# A nanobody against a protein adenylyltransferase

The nanobody covers a mixed surface of the protein adenylyltransferase: a helix bearing hydrophobic and acidic side chains, a neighbouring strand with backbone available for hydrogen bonds, and the loops around them.

Target sequence: MSTKESIIDKLRGELPYLKQKFKIKKIGLFGSYIRGEQRDESDVDIFMEFEKPIGLEFMDLIDYLENLLEKKVDILTPEGINSIRIEQIARNIERSIVYV

Starting nanobody: EVQLVESGGGVVQPGRSLRLSCAASGFTLSHFFMHWVRQAPGKGLEWIGNISRRGFLLYNPSLKSLVTISRDDSTNTLYLQMNSLRAEDTAIYYCARVGPSGGDDDDDGGRYWGKGTLVTVSS

Folding the sequences together gives this model.
């Protein structure tokens, strides 16, 4: 069973590699894992900010994270937050991010 | 059987807009990250952007102002809207599913690419 703490621990363990390989500036969690409402099939909702524009390597990043966490992930960026049409949802997500 | 079929390509004049479609079968689009990628003649692959499982969008910054990705779950179809097309936008456009390994039902999984649809921007 995966908990918020177990997900955070795995991400922290790999943080130097993630920053070096994928040029990640910030990484955090939000969604059901932060609220303690996750189920075994729940996606892990990850917020990411990159140092540089990302390209095809984004496809590799998704595979890497899902192998690491053994869960489906969903990835939100600052650009993605700005594209959320319902402002309140976007603000609620931003407030809920627990950074690694 | 997982299939991705792109359509909507063709010859279009510079400055015009074009909407490409990617019809998916054998899986539900919203269960995967879906990507648009293109390849211009004699060039490598260029990532255009993606839509996440929950609908979060991310674009290649150099193309962000020219493209919009959307998804229609009722028809299981992914879209790429392109505006203000230029000669350098001539390319084969592909949609792709990236198959995660993390304990889901995509054990046939891997990455799936469509056959592509050719867009030619020419006078």
């Amino acid at each position: 069973m995966s908990t918020k703490e177990s997900i955070i621990d795995k991400l922290r363990g790999e943080l130097p590699y993630l920053k070096q390989k994928f040029k990640i500036k910030k990484i955090g969690l939000f969604g059901s894992y932060i609220r303690g409402e996750q189920r075994d099939e729940s996606d892990v909702d990850i917020f990411m900010e990159f140092e540089k524009p990302i390209g095809l390597e984004f496809m590799d990043l998704i595979d890497y994270l899902e192998n690491l966490l053994e869960k489906k992930v969903d990835i939100l960026t600052p650009e993605g937050i700005n594209s959320i049409r319902i402002e309140q949802i976007a603000r609620n997500i931003e407030r809920s991010i627990v950074y690694v | 059987e997982v299939q991705l079929v792109e359509s909507g390509g063709g010859v279009v004049q510079p400055g015009r807009s074009l909407r490409l479609s990617c019809a998916a079968s054998g899986f539900t689009l919203s269960h995967f990250f879906m990507h648009w990628v293109r390849q211009a003649p004699g060039k490598g692959l260029e990532w255009i952007g993606n839509i996440s499982r929950r609908g979060f969008l991310l674009y290649n910054p150099s193309l962000k102002s020219l493209v919009t990705i959307s998804r229609d779950d009722s028809t299981n179809t992914l879209y790429l809207q392109m505006n203000s097309l230029r000669a350098e936008d001539t390319a084969i456009y592909y949609c792709a599913r990236v198959g995660p390994s993390g304990g889901d039902d995509d054990d046939d999984g891997g990455r799936y690419w469509g056959k592509g649809t050719l867009v030619t921007v020419s006078s």

Numbering runs sequentially along each chain, without an antibody scheme. At the start, the binder's CDR2 meets the strand around target D74, while its CDR3 and framework cover the helix around target M59. CDR1 reaches both. All structures and binding effects here are computed rather than measured, and may be mistaken.

Each design makes one swap in the best design so far, and only improvements are carried forward.

## Between helix and strand

F33E puts a glutamate in CDR1, where the phenylalanine rests against target F58, I62, V73, D74 and I75. Compared with the starting design, predicted binding is far worse. No reliable pose emerges, but a likely cost is burying a negative charge among hydrophobic side chains and beside an aspartate.

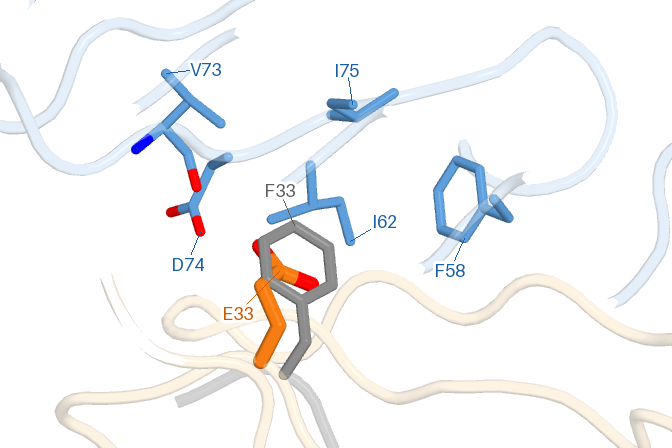
F33E beside target F58, I62 and V73 to I75, with the old side chain gray, the new orange and the target's residues blue. The close-ups each come from a single predicted structure, whose polar contacts are dashed; the discussion ignores those that don't recur across predictions.

## CDR2 and the target strand

L58P replaces a leucine that contacts target F58, T77 and E79. This design is predicted to bind far more loosely than the start, and its placement is uncertain. Proline has less reach and no backbone NH, so it may both remove packing and distort CDR2.

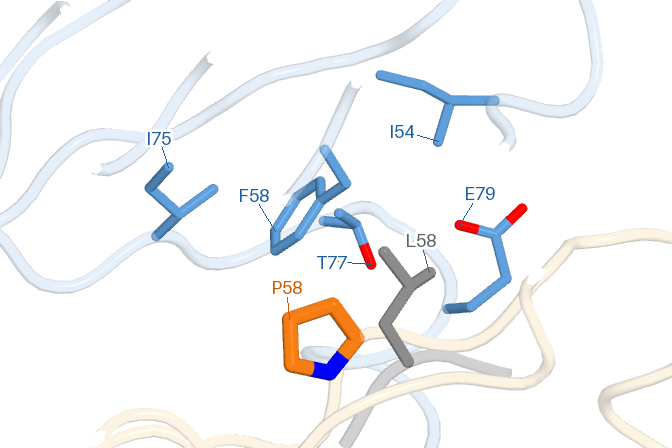
L58P with target I54, F58, I75, T77 and E79.

L57V shortens a leucine that only grazes target E79, G80 and S83. In this variant, the binder's modelled hold is weaker. There is no dependable pose to inspect, and such faint contacts hardly explain the loss. The leucine may instead support the shape of CDR2.

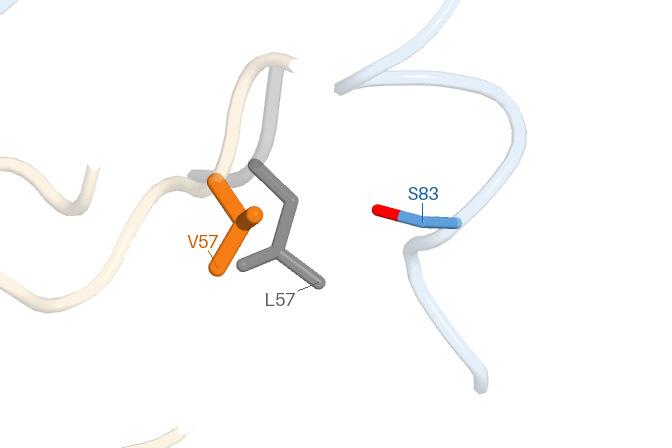
L57V near target S83.

F56Y adds a hydroxyl to a ring lying against target F30, D74 and L76. The predicted effect on binding is neutral. Tyrosine keeps all three partners, although binder W47 loses contact with target F58. The shared aromatic ring probably does the work.

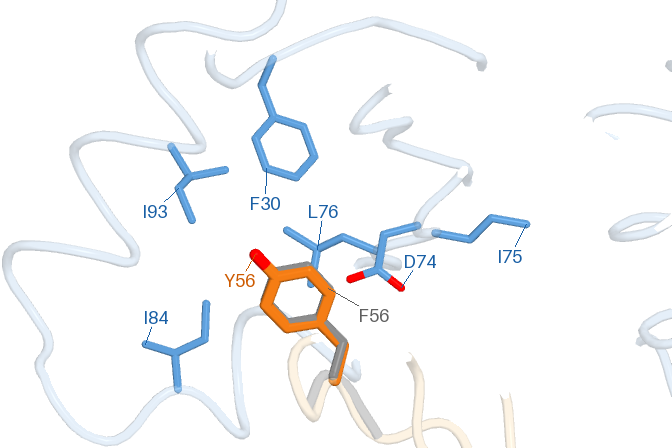
F56Y with target F30, D74, L76 and their neighbours.

L57A cuts the leucine at the fringe of target E79, G80 and S83 down to a methyl group. Against the start, computed binding is far worse, with no trustworthy pose. Alanine costs more than valine, which fits the idea that bulk here braces the binder's own structure.

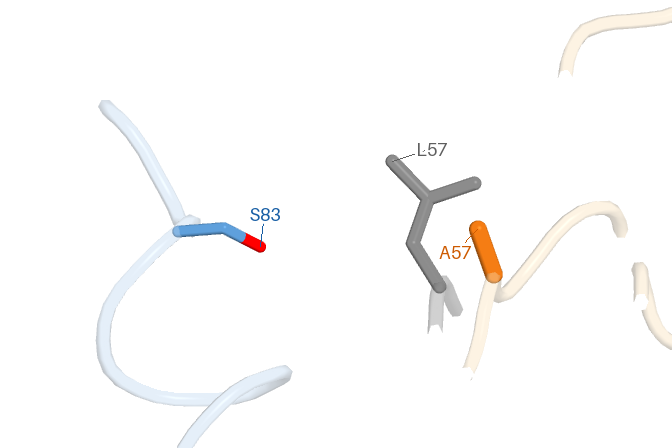
L57A near target S83.

L58Y offers a ring in place of the leucine touching target F58, T77 and E79. Binding is predicted to be far tighter, and this becomes the best design so far. Tyrosine retains those partners and also reaches target F50, plausibly filling the space more completely.

Elsewhere, binder L45 gains target L56, binder W47 loses target I54, and binder F33 and N50 lose target F58. The gain may therefore include some resettling of the interface.

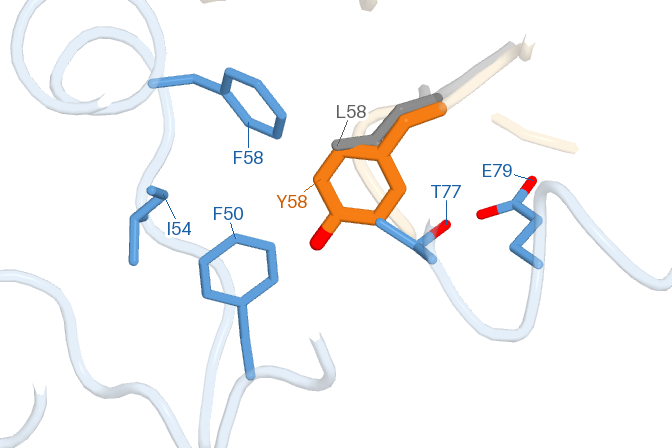
L58Y among target F50, I54, F58, T77 and E79.

## The helix face and neighbouring CDR2

V98T exchanges a methyl for a hydroxyl in CDR3, where valine leans on target M59. The modelled hold is stronger, so the swap joins L58Y. Threonine still touches M59, and the contacts do not explain the gain. A similarly shaped but more polar residue may suit the vicinity of target D63.

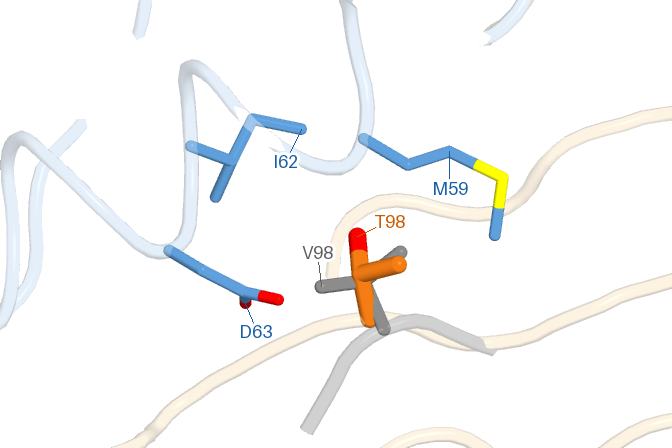
V98T beside target M59, I62 and D63.

Y58L restores leucine where the CDR2 tyrosine meets target F50, F58, T77 and E79. The predicted outlook for binding is strongly negative. Contact with target F50 disappears, and binder F33 and N50 regain target F58 without making up the loss. This reversal supports the inference that the ring's longer reach matters.

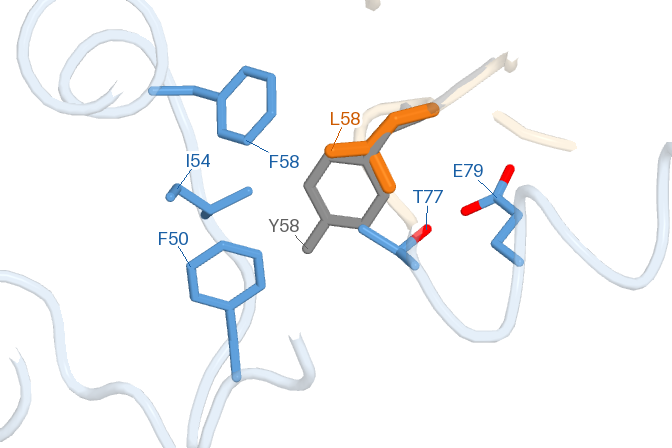
Y58L among target F50, I54, F58, T77 and E79.

F56Y, now on the L58Y/V98T background, again alters the ring against target F30, D74 and L76. Computed binding is equivalent to that of the best design so far. The same contacts persist, suggesting that the hydroxyl adds little in either setting, and phenylalanine stays.

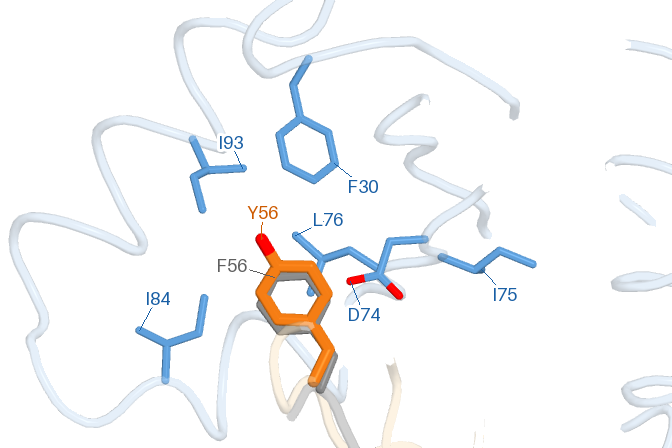
F56Y with target F30, D74, L76 and nearby residues.

## CDR3 along the helix

G102A adds a methyl to a glycine that only brushes target N67. The prediction is about the same as for the best design so far. Alanine lies at the margin of target E70 and K71, probably too loosely placed to add useful packing.

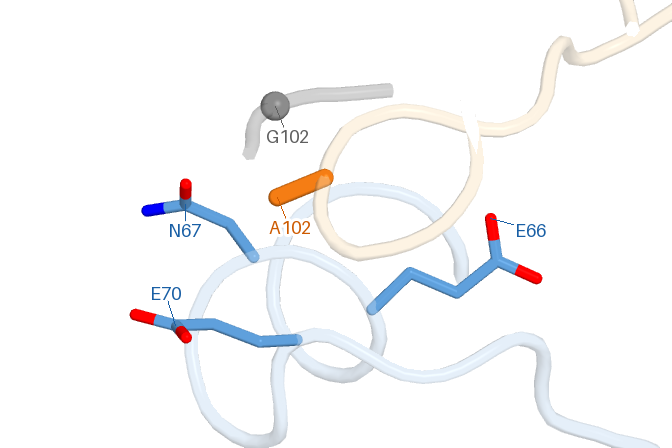
G102A near target E66, N67 and E70.

A96V enlarges an alanine in marginal contact with target M59. In this variant, the expected hold is essentially unchanged. Valine now sits against M59, but binder W113 loses its contact with that methionine, so one interaction appears to replace another.

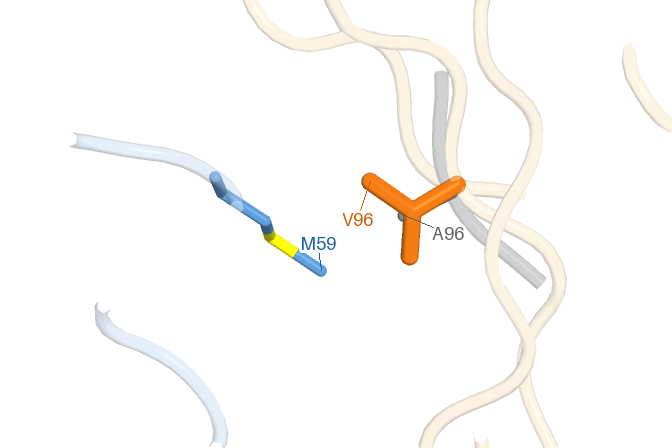
A96V beside target M59.

P100R puts a long, positive side chain where proline scarcely reaches target E66. The predicted effect is favorable, and the swap is carried forward with L58Y/V98T. Arginine lies along target E66, E70, K71 and K72, and a backbone hydrogen bond links it to E66. That bond and the wider contact probably help. The charge may suit the glutamates, though no salt bridge appears.

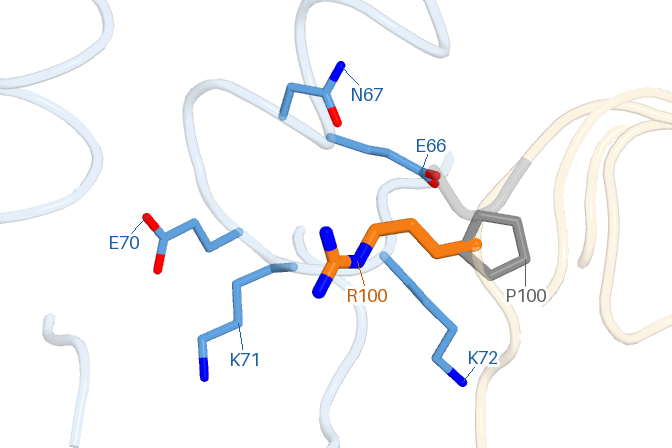
P100R with target E66, N67, E70, K71 and K72.

## CDR1 and CDR2, from rim to centre

H31N changes a CDR1 histidine that has no consistent partner on the target. Compared with the best design so far, predicted binding is equivalent. Asparagine finds no lasting contact either, as expected for a position outside the interface.

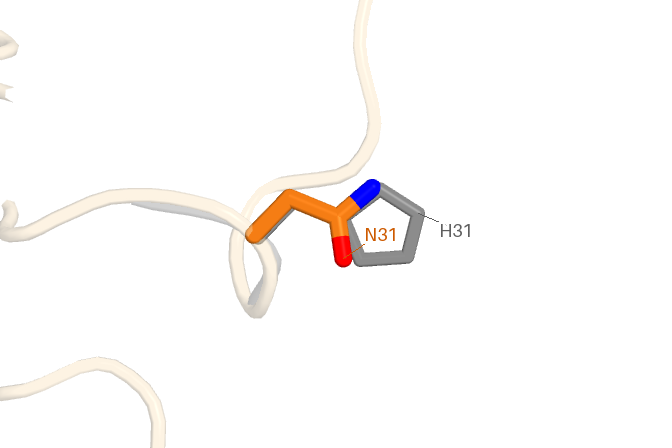
H31N, with no target residue close enough to show.

R54Y replaces a CDR2 arginine that forms a salt bridge with target D45 and meets target D74 through packing and a backbone hydrogen bond. The two designs are predicted to bind about equally. Tyrosine gives up the salt bridge, keeps both D74 interactions and adds contact with target D43. Either the new packing compensates or the salt bridge is worth little.

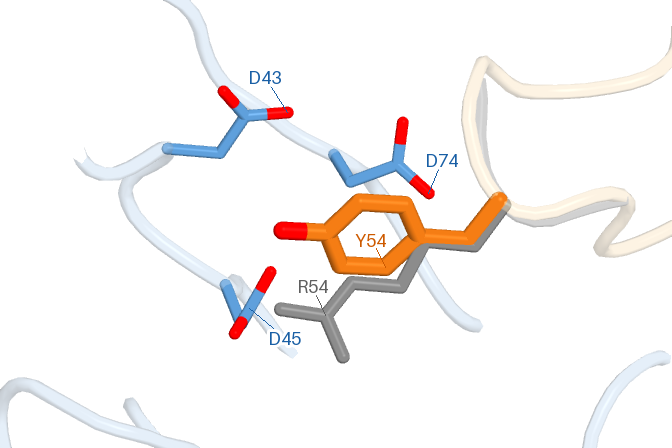
R54Y beside target D43, D45 and D74.

F33I substitutes a branched hydrocarbon for the CDR1 ring, which now touches target I62, V73, D74 and I75. The modelled hold stays about the same. Isoleucine keeps only I62, while binder S52 and R53 gain packing against target D74. Taken with F33E, this suggests that hydrophobic character matters more here than aromaticity.

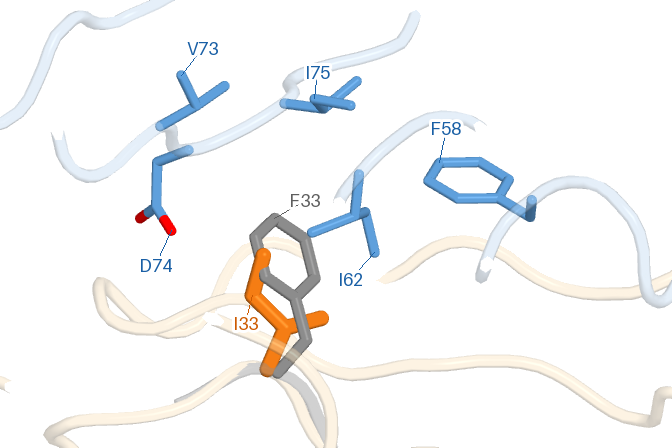
F33I with target F58, I62 and V73 to I75.

## Small residues facing helix and strand

G99L introduces a bulky side chain at a CDR3 glycine that skims target I62, D63 and E66. The predicted outlook is much poorer. Leucine contacts D63 and makes a backbone hydrogen bond to it, but binder R100 loses its bond to target E66. Binder F33 also loses target V73, and binder F56 loses target F30. Such scattered losses suggest that the added bulk shifts the whole binder.

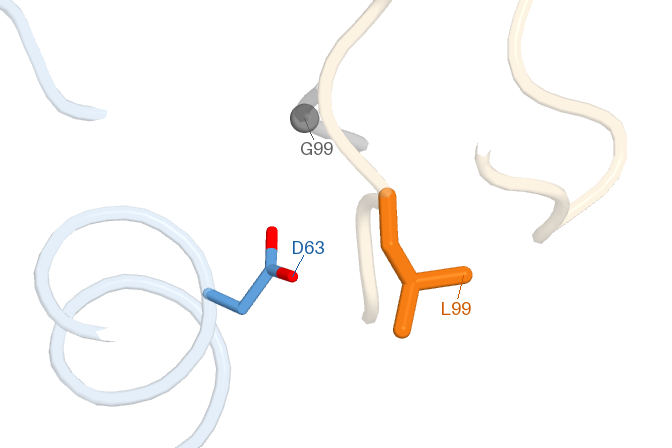
G99L near target D63, with the old binder laid onto the new pose.

S52N lengthens the CDR2 serine that hydrogen-bonds to target D74. Against the best design so far, computed binding is worse. Asparagine rests on D74 and bonds instead to the backbone of target I75. Binder R53 gains packing on D74, but binder R54 loses its backbone bond there. Binder F56 trades target F30 for I84, and binder F33 loses target V73. The larger residue seems to upset a closely fitted network.

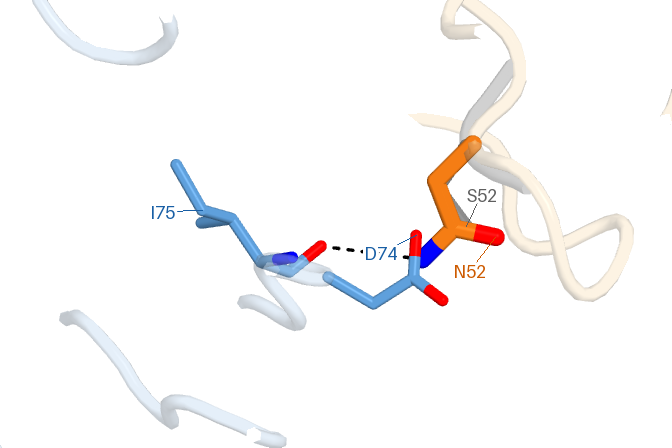
S52N beside target D74 and I75.

G99Y places an aromatic ring at the glycine lying just off target I62, D63 and E66. Binding is predicted to be far looser. Tyrosine finds no stable partner, and although binder R54 gains a salt bridge to target D74, the same contacts with target E66, V73 and F30 vanish as with leucine. Lack of room is the likely common cause.

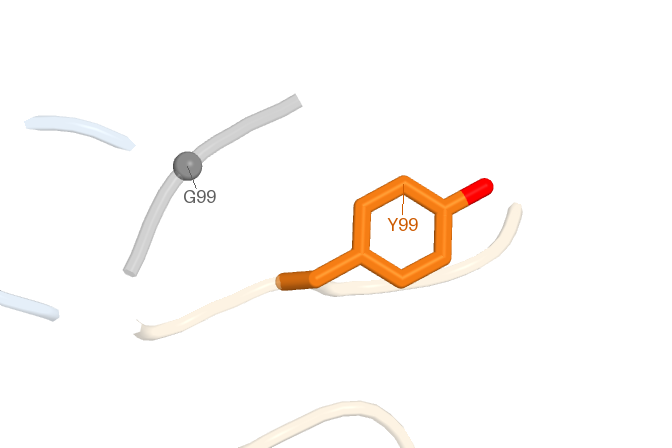
G99Y, with the old binder laid onto the new pose and no target residue close enough to show.

## The interface as a whole

The best design overall is L58Y/V98T/P100R. It is predicted to bind far better than the start, and its interface is modelled with confidence.

Final sequence: EVQLVESGGGVVQPGRSLRLSCAASGFTLSHFFMHWVRQAPGKGLEWIGNISRRGFLYYNPSLKSLVTISRDDSTNTLYLQMNSLRAEDTAIYYCARTGRSGGDDDDDGGRYWGKGTLVTVSS

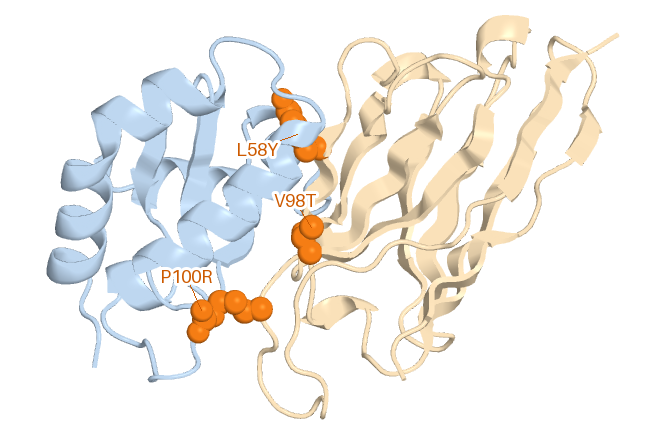
The final complex, with the target pale blue, the binder pale orange and the L58Y/V98T/P100R side chains as orange spheres.

Along the target strand, the predictions favor hydrophobic packing around a compact set of hydrogen bonds. Tyrosine at binder position 58, reaching target F50, gives the largest gain. Binder position 33 accepts phenylalanine or isoleucine, and position 56 phenylalanine or tyrosine. Binder S52, R53 and R54 bond to target D74, with serine preferred over asparagine at 52 and tyrosine tolerated at 54.

Along the helix, they favor threonine at binder position 98, glycine at 99 and arginine at 100. Binder V37, L45 and W47 cover target L56, while binder H35, R111 and W113 surround target M59, and R111 also pairs with target D60 and D63. These six residues, like binder R53, are untested by swaps.

The predictions argue against a negative charge at binder position 33, proline at 58, a smaller side chain at 57 and bulk at 99. Positions 57 and 99 show that a residue can matter greatly even when it makes almost no contact with the target.